A binder for this site has to cover nonpolar side chains on a mostly helical surface while accommodating the arginines, glutamine and glutamate that lie among them. The target is an excisionase family DNA binding protein from Neorhizobium alkalisoli, and the binder is a nanobody. All complexes described here are models, and all binding outcomes are predictions drawn from them rather than measurements.

Target sequence: MTLLSDEIIDGDLLMGAPAIAKFLGVTQRQVYRLTYEKIVPHFKLGGTVAARRSSLSAWMKQAEARAAA

Starting nanobody: QVQLQESGGGLVQAGGSLTLSCAVSGLAEDLFQYGWFRQAPGKEREFVAAIVMVRSSTYYTDSVKGRFTISRDNAKNTVFLQMNSLKPEDTAVYYCAASDRLDFDKLRSASGYNYWGQGTQVTVSS

Here is the predicted structure of the unmutated complex.
């Protein structure tokens, strides 16, 4: 069993497109496109789209490294 | 239908500044990345700068780093290129570009963009 800090779990979860949109700086409609096309890491909680801040941040770092010359 | 219209080009002396604007109309909320490209006479169109909607990350070709700044006004669907310390070699037609796909591998390539403006001439005299 892996013990996780309550702060990491509470602060790391983005529930729903509005929260994800605010974190990424895009619109909710863009969140649905990004998740439907499987561009960004995400999952579902009870039918609601969700993502971890840490996963999105890691994805962004990798994407930015690929974009740099 | 997304349409892009550049403005702000013109004649300027070396060392001067210009601000280019790109007005975005249509379904701008579907766009994930914007770029500025330029084409000097007899040369291939080359990458200048890009801004990605996700966290507004910016990227520049080496020859313009520190002199040019790409930015976006979300409320007005307008992309800007602030050009400072202009040199004669910056003389070109500047094109605004956008994509409805987020493709970091093609961010610096014209093939990464599927909407283009008509271009605005920037001429830098020595």
């Amino acid at each position: 069993m892996t013990l996780l800090s309550d702060e990491i779990i509470d602060g790391d979860l983005l529930m729903g497109a509005p929260a994800i949109a605010k974190f990424l700086g895009v619109t909710q409609r863009q969140v649905y496109r990004l998740t439907y096309e499987k561009i960004v890491p995400h999952f579902k909680l009870g039918g609601t789209v969700a993502a971890r801040r840490s996963s999105l941040s890691a994805w962004m770092k990798q994407a930015e490294a690929r974009a740099a010359a | 239908q997304v349409q892009l219209q550049e403005s702000g080009g013109g004649l300027v002396q070396a060392g001067g500044s210009l601000t280019l604007s790109c007005a975005v109309s249509g379904l701008a909320e579907d766009l994930f990345q914007y770029g500025w490209f330029r084409q000097a006479p007899g040369k291939e169109r080359e990458f200048v700068a890009a801004i990605v909607m996700v966290r507004s990350s910016t990227y520049y070709t080496d020859s313009v780093k520190g002199r040019f700044t790409i930015s976006r006004d979300n409320a007005k669907n307008t992309v800007f290129l602030q050009m400072n310390s202009l040199k004669p070699e910056d003389t070109a037609v500047y094109y605004c570009a956008a994509s409805d796909r987020l493709d970091f591998d093609k961010l610096r390539s014209a093939s990464g963009y599927n909407y283009w403006g008509q271009g605005t001439q920037v001429t830098v005299s020595s």

Numbering is sequential along each chain and follows no antibody scheme. Target residues are identified as such, and all others belong to the binder. Each design is made from and compared with the parent, the best design up to that point.

The first design has serine in place of Phe32, which in CDR1 lies against target Gln30, Arg33 and Leu34, and methionine in place of Tyr59, which in CDR2 touches target Ala67. As a result, predicted affinity falls, and the parent stays. The complex cannot be modelled reliably. Loss of aromatic surface is a plausible cause, but the two effects cannot be separated.

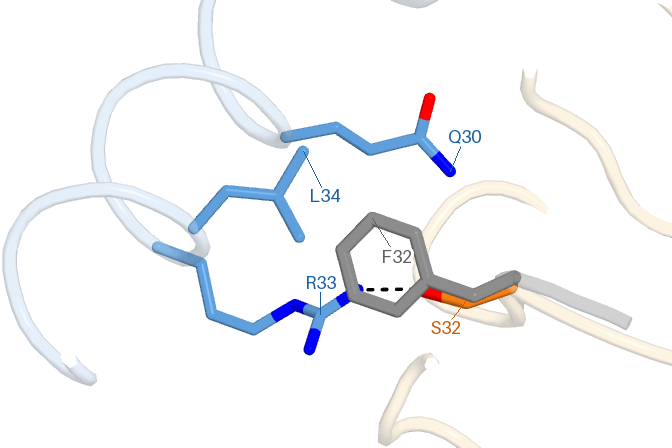
Serine (orange) in place of Phe32 (gray), with target Gln30, Arg33 and Leu34 in blue. Throughout, dashed lines are the polar contacts of just the one model drawn; the text counts only contacts that most of the models share.

In CDR3, arginine in place of Asp100 is paired with valine in place of Phe104. The aspartate has a backbone hydrogen bond with target Arg33, and the ring covers target Trp59, Ala63 and Ala67. This variant is predicted to perform worse than the parent and is dropped. No dependable binding geometry emerges; either a positive charge near target Arg33 or the missing ring could be responsible.

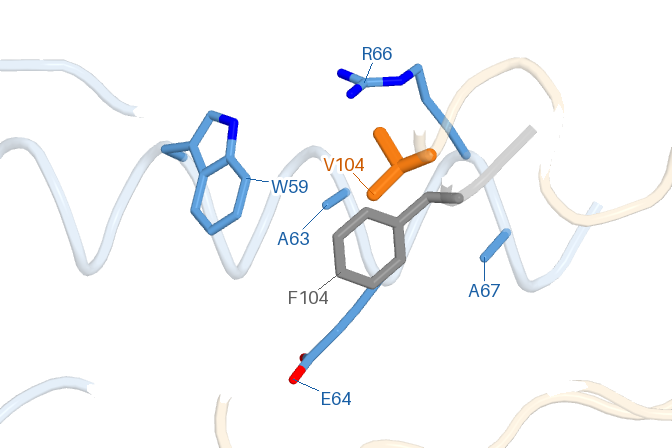
Valine in place of Phe104, with target Trp59, Ala63, Glu64, Arg66 and Ala67.

Arginine in place of Phe104, the ring over target Trp59, Ala63 and Ala67, comes next with valine in place of Arg108, a CDR3 residue hydrogen-bonded to the backbone of target Ala67. When both are applied, binding is expected to weaken, so neither is kept. The binder's placement is uncertain. The pair puts a charge at a nonpolar patch and removes a hydrogen-bond donor, and either may be costly.

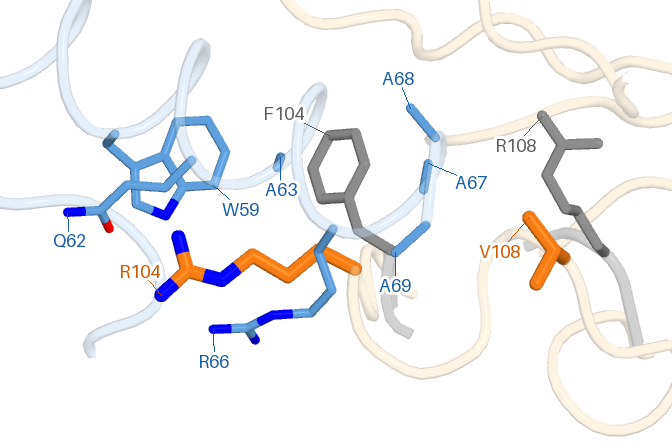
Arginine in place of Phe104 and valine in place of Arg108, with target residues including Trp59, Ala63 and Ala67.

Another design carries only arginine in place of Tyr59, which rests on target Ala67. Should this replacement be made, recognition is predicted to deteriorate, and the parent stands. The model settles on no clear arrangement, so it is only an inference that a ring suits this position better than a long, flexible cation.

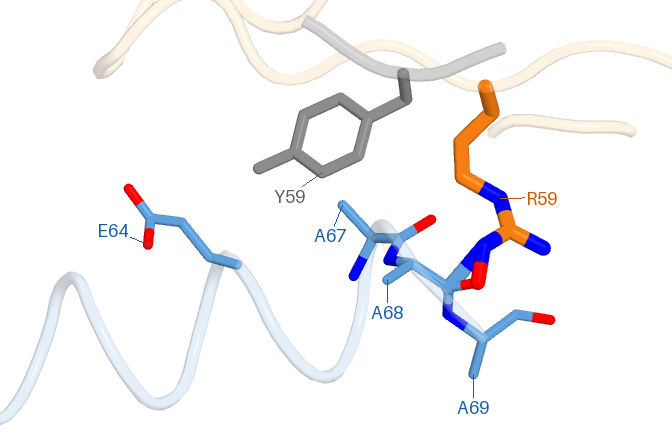
Arginine in place of Tyr59, with target Glu64, Ala67, Ala68 and Ala69.

Arginine in place of Ser57 changes a CDR2 residue that hydrogen-bonds to target Glu64. Per the model, binding moves upward, and this design becomes the parent. Arg57 forms a salt bridge with target Glu64 and lies against target Met60, so it probably helps by supplying both a complementary charge and an aliphatic stem. Nearby, Arg55 gains contact with target Phe23, while Tyr59 leaves target Ala67 to touch and hydrogen-bond to target Glu64.

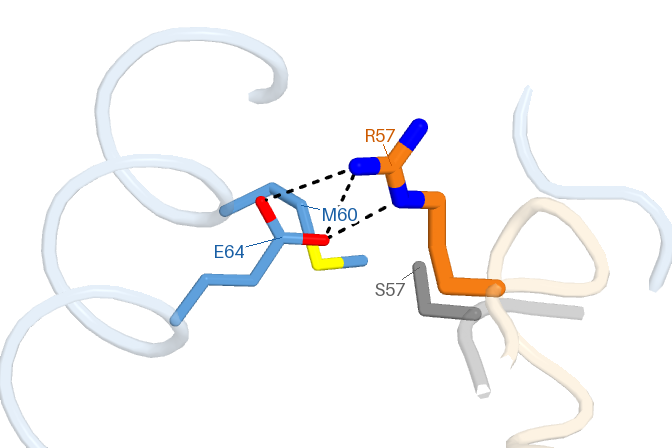
Arginine in place of Ser57, with target Met60 and Glu64.

Histidine in place of Tyr59 alters the ring that now meets target Glu64. The replacement is a predicted gain for binding and is carried forward. His59 keeps both the hydrogen bond and the packing, while Phe104 newly reaches target Glu64 and Leu107 of CDR3 reaches target Ala67. The smaller polar ring may leave CDR3 more room to settle against this helix.

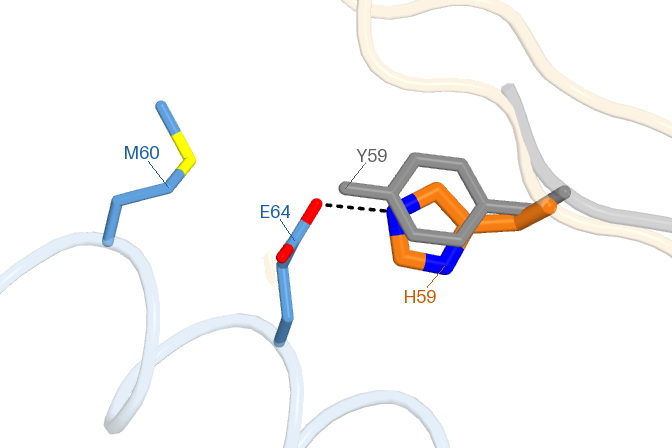
Histidine in place of Tyr59, with target Met60 and Glu64.

Glycine in place of Phe32 acts on the CDR1 contact with target Gln30, Arg33 and Leu34. As a result, some computed affinity is lost, and phenylalanine stays. Gly32 has no persistent partner, and the hydrogen bonds from Leu31 to target Gln30 and from His59 to target Glu64 disappear, as does the contact of Leu102 with target Leu34. The ring probably both fills this surface and steadies its neighbours.

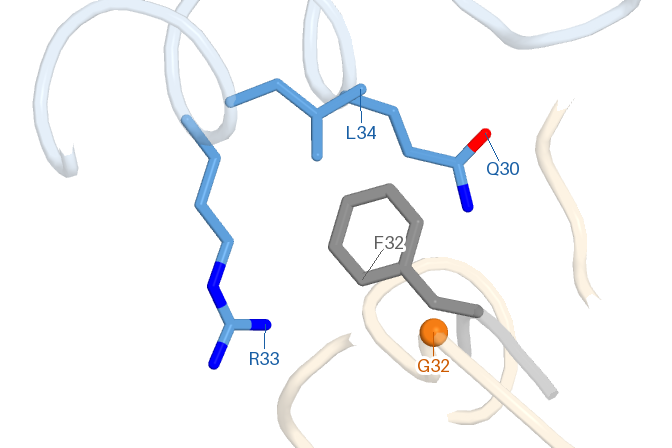
Glycine in place of Phe32, with target Gln30, Arg33 and Leu34.

Serine in place of Phe32 is then made on its own, opposite the same three target residues. In the prediction, this variant performs worse than the parent and is set aside. Ser32 holds no lasting contact, and Phe104 loses target Met60. Since serine is less flexible than glycine, their shared outcome points to the missing ring more than to loop mobility.

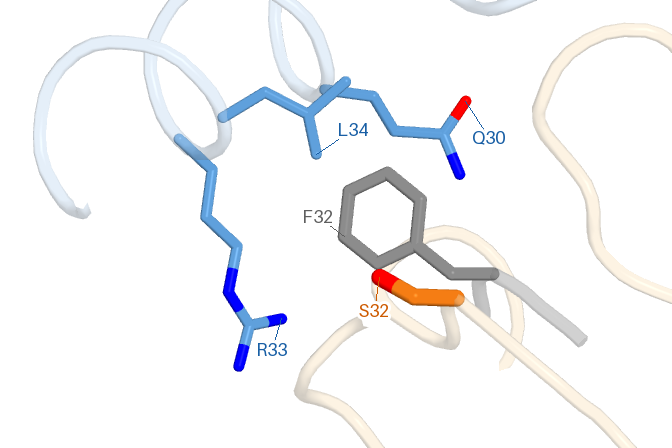
Serine in place of Phe32, with target Gln30, Arg33 and Leu34.

The next design combines isoleucine in place of Val54, which in CDR2 touches target Leu24 and Met60, with tyrosine in place of Phe104, which now spans target Trp59, Met60, Ala63, Glu64 and Ala67. With both applied, modelled binding strengthens, giving a new parent. Ile54 keeps the same partners, Tyr104 keeps all but target Met60, and His59 loses its hydrogen bond. Fuller nonpolar packing by isoleucine is possible, but the contacts show no clear cause and neither replacement can be credited alone.

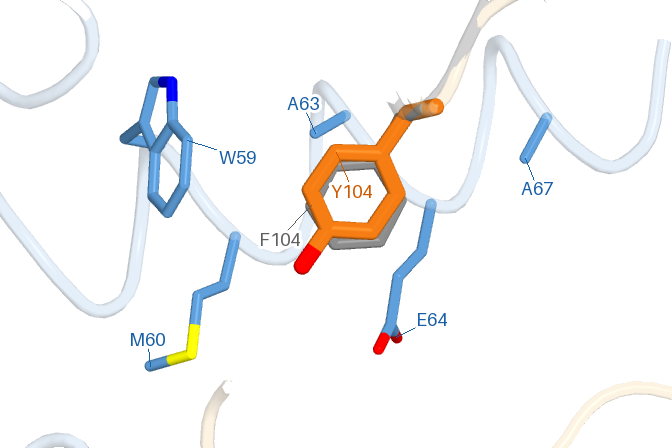
Tyrosine in place of Phe104, with target Trp59, Met60, Ala63, Glu64 and Ala67.

Glutamate in place of Asp30 lengthens a CDR1 residue that has a salt bridge with target Arg29 and a backbone hydrogen bond with target Arg33. Should it be made, recognition is expected to continue essentially unaltered, so the parent is retained. Glu30 preserves both interactions and adds a salt bridge with target Arg33. The costs of desolvating and ordering the side chains may offset that extra pairing.

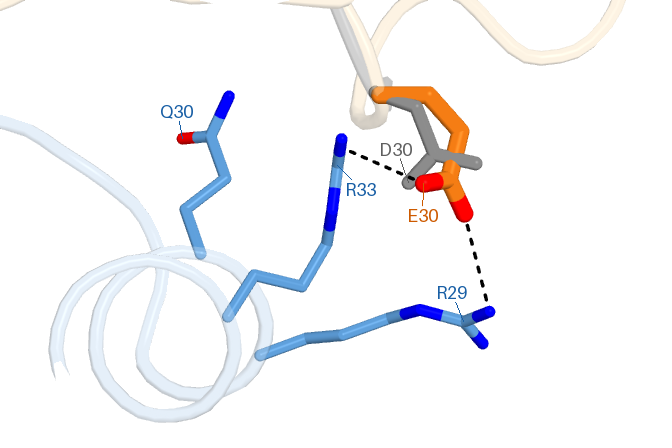
Glutamate in place of Asp30, with target Arg29, Gln30 and Arg33.

Glutamate in place of Asp105 extends the CDR3 side chain that forms a salt bridge with target Arg66. Per the model, binding moves neither up nor down appreciably, and aspartate stays. Glu105 keeps the bridge and also lies along that arginine. His59 regains its hydrogen bond to target Glu64, but both it and Tyr104 stop packing there. These changes may roughly cancel.

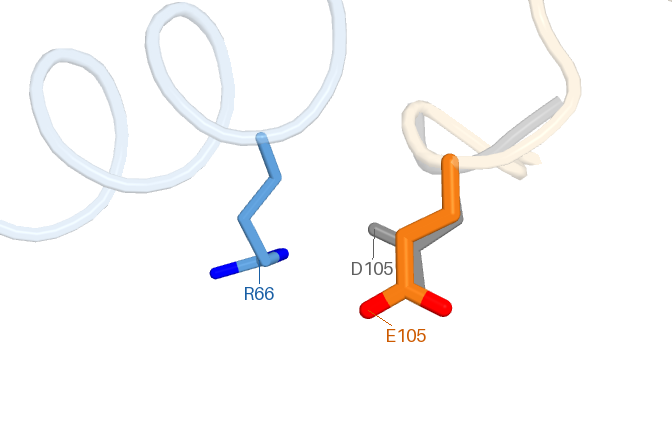
Glutamate in place of Asp105, with target Arg66.

Glycine in place of Ser56 in CDR2 and arginine in place of Lys106 in CDR3 change two residues with no consistent target contact. Together they are a computed gain for binding, and both enter the parent. Neither new residue engages the target steadily, but Ile54 reaches target Trp59, and His59 exchanges packing for a hydrogen bond at target Glu64. An indirect effect on loop shape seems likely, although it could come from either replacement.

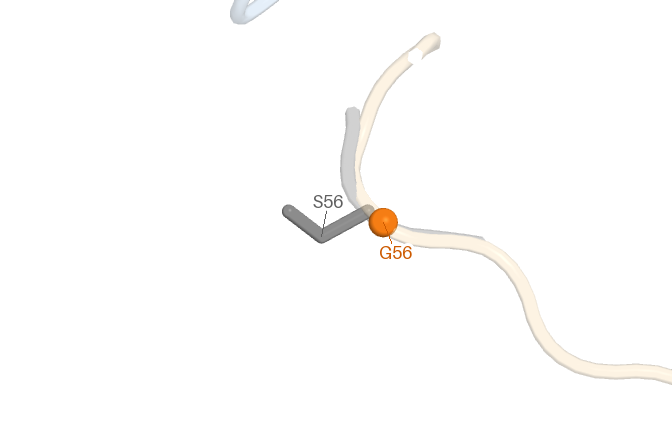
Glycine in place of Ser56, with no target residue near enough to be drawn.

Serine in place of Arg108 shortens the residue that hydrogen-bonds to the backbone of target Ala67. As a result, predicted affinity drops sharply, and arginine is kept. Ser108 finds no stable partner, Ile54 loses target Trp59, and His59 reverts from hydrogen bonding to packing at target Glu64. Arginine probably supplies the reach and charge suited to the exposed carbonyls near a helix's C-terminal end.

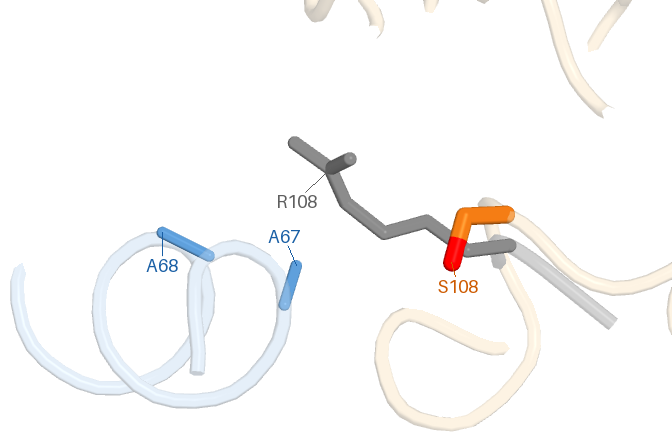
Serine in place of Arg108, with target Ala67 and Ala68.

Serine in place of Asp100, which has a backbone hydrogen bond with target Arg33, accompanies valine in place of Tyr104, which covers target Trp59, Ala63 and Ala67. The variant is predicted to perform far worse than the parent and is discarded. Ser100 preserves the backbone bond and Arg108 gains target Ala68, but Val104 touches only target Ala63 and Arg66. Valine appears too short to span the patch, though losing the negative charge at position 100 may also matter.

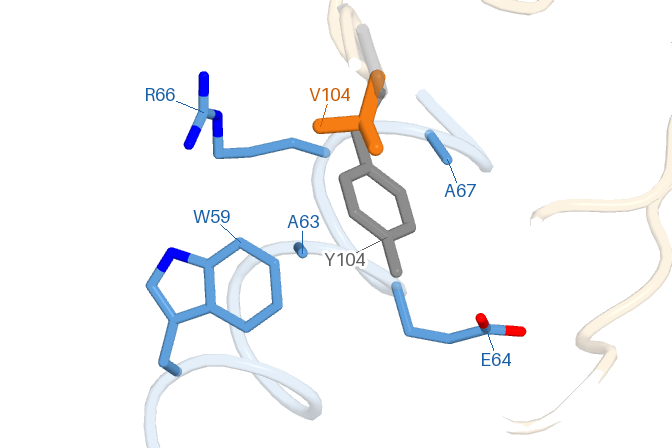
Valine in place of Tyr104, with target Trp59, Ala63, Glu64, Arg66 and Ala67.

Serine in place of Arg55 follows in CDR2. The arginine lies against target Phe23, Leu24 and Met60, hydrogen-bonds to the backbone of target Phe23, and pairs backbone to backbone with target Leu24. When the replacement is applied, binding is expected to weaken greatly, and the parent is unchanged. No trustworthy complex is obtained. Serine could in principle keep the backbone pairing, which suggests that the long side chain helps seat this loop.

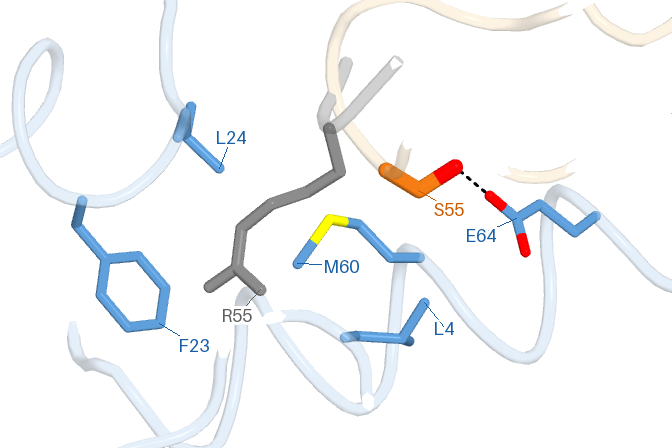
Serine in place of Arg55, with target residues including Phe23, Leu24 and Met60.

Glutamate in place of Leu31 in CDR1 is combined with phenylalanine in place of Leu102 in CDR3. Leu31 has a backbone hydrogen bond with target Gln30, and Leu102 touches target Leu34 and Trp59. Should both be made, predicted recognition deteriorates markedly, so neither is adopted. Glu31 keeps the backbone bond, while Phe102 meets target Ile39 and Trp59. Ile54 picks up target Leu34, Tyr104 loses target Trp59, and His59 trades its hydrogen bond for packing. The larger residue may disturb the nonpolar cluster, but the new charge could also contribute.

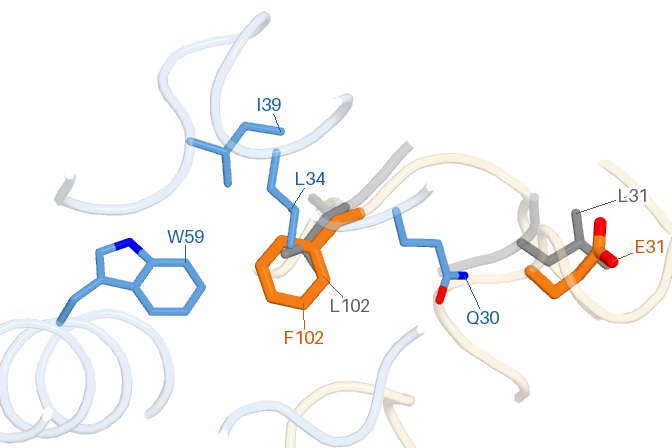
Phenylalanine in place of Leu102 and glutamate in place of Leu31, with target Gln30, Leu34, Ile39 and Trp59.

Leucine in place of Tyr104 changes only the residue over target Trp59, Ala63 and Ala67. Per the model, binding moves steeply downward, and tyrosine remains. Leu104 retains just target Ala63, and His59 loses its hydrogen bond to target Glu64. Hydrophobicity alone thus seems insufficient here, and a broad, flat ring is probably needed to bridge successive helical turns.

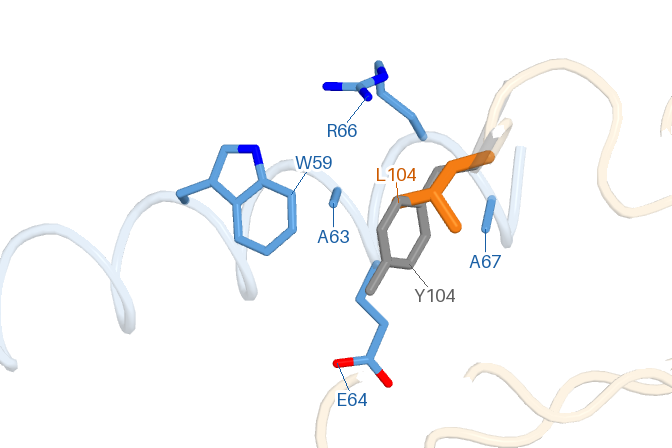
Leucine in place of Tyr104, with target Trp59, Ala63, Glu64, Arg66 and Ala67.

Alanine in place of Met53 shortens a CDR2 residue that only grazes target Leu24, Gly25 and Val26. It is a predicted gain for binding and is kept. Ala53 brushes the same residues and target Gln30. Asp30 gains packing against target Arg29 but loses its backbone bond with target Arg33, Glu29 loses its backbone bond with target Gln30, and Leu102 leaves target Trp59. These contacts do not explain the gain, although a small side chain might relieve crowding beside the target loop.

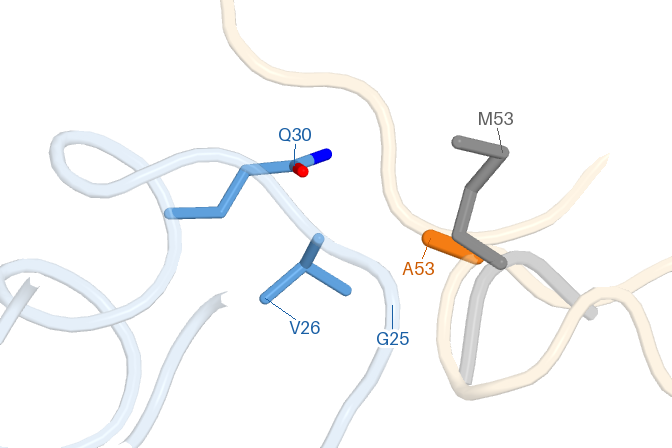
Alanine in place of Met53, with target Gly25, Val26 and Gln30.

This design is the best overall and is predicted to bind far better than the starting nanobody, with a confidently modelled interface. It carries Ala53, Ile54, Gly56, Arg57, His59, Tyr104 and Arg106.

Final nanobody: QVQLQESGGGLVQAGGSLTLSCAVSGLAEDLFQYGWFRQAPGKEREFVAAIVAIRGRTHYTDSVKGRFTISRDNAKNTVFLQMNSLKPEDTAVYYCAASDRLDYDRLRSASGYNYWGQGTQVTVSS

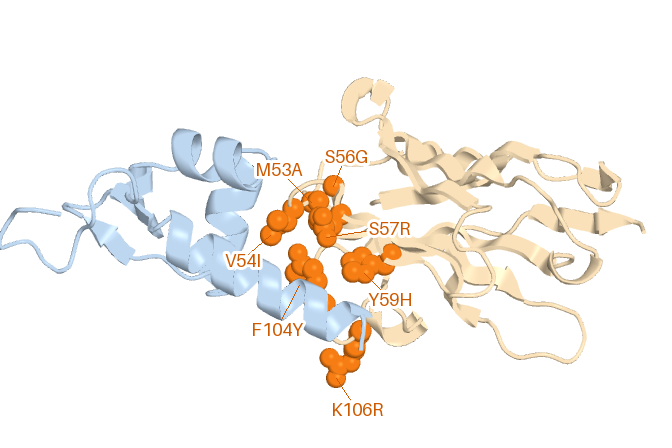
The whole final complex, with the target pale blue, the binder pale orange and the side chains that differ from the start as orange spheres.

The predictions favor a binder with two aromatic anchors: phenylalanine at position 32 against target Gln30, Arg33 and Leu34, and tyrosine or phenylalanine at 104 across target Trp59, Ala63 and Ala67. Aliphatic residues at 54 and 102 complete the nonpolar contact. Arginine is favored at 55 and 108, where it reaches the target backbone, and at 57, where it pairs with target Glu64 beside a compact histidine at 59. Acidic residues at 30 and 105 meet target Arg29 and Arg66, with aspartate and glutamate serving about equally. Alanine is preferred to methionine at 53, while Gly56 and Arg106 are supported only as a pair.

The predictions disfavor small residues at 32, nonaromatic residues at 104, serine at 55 or 108, and glutamate at 31 combined with phenylalanine at 102. Arginine at 59 is also disfavored, at least in the starting background, so positive charge near target Glu64 appears to help only when suitably placed.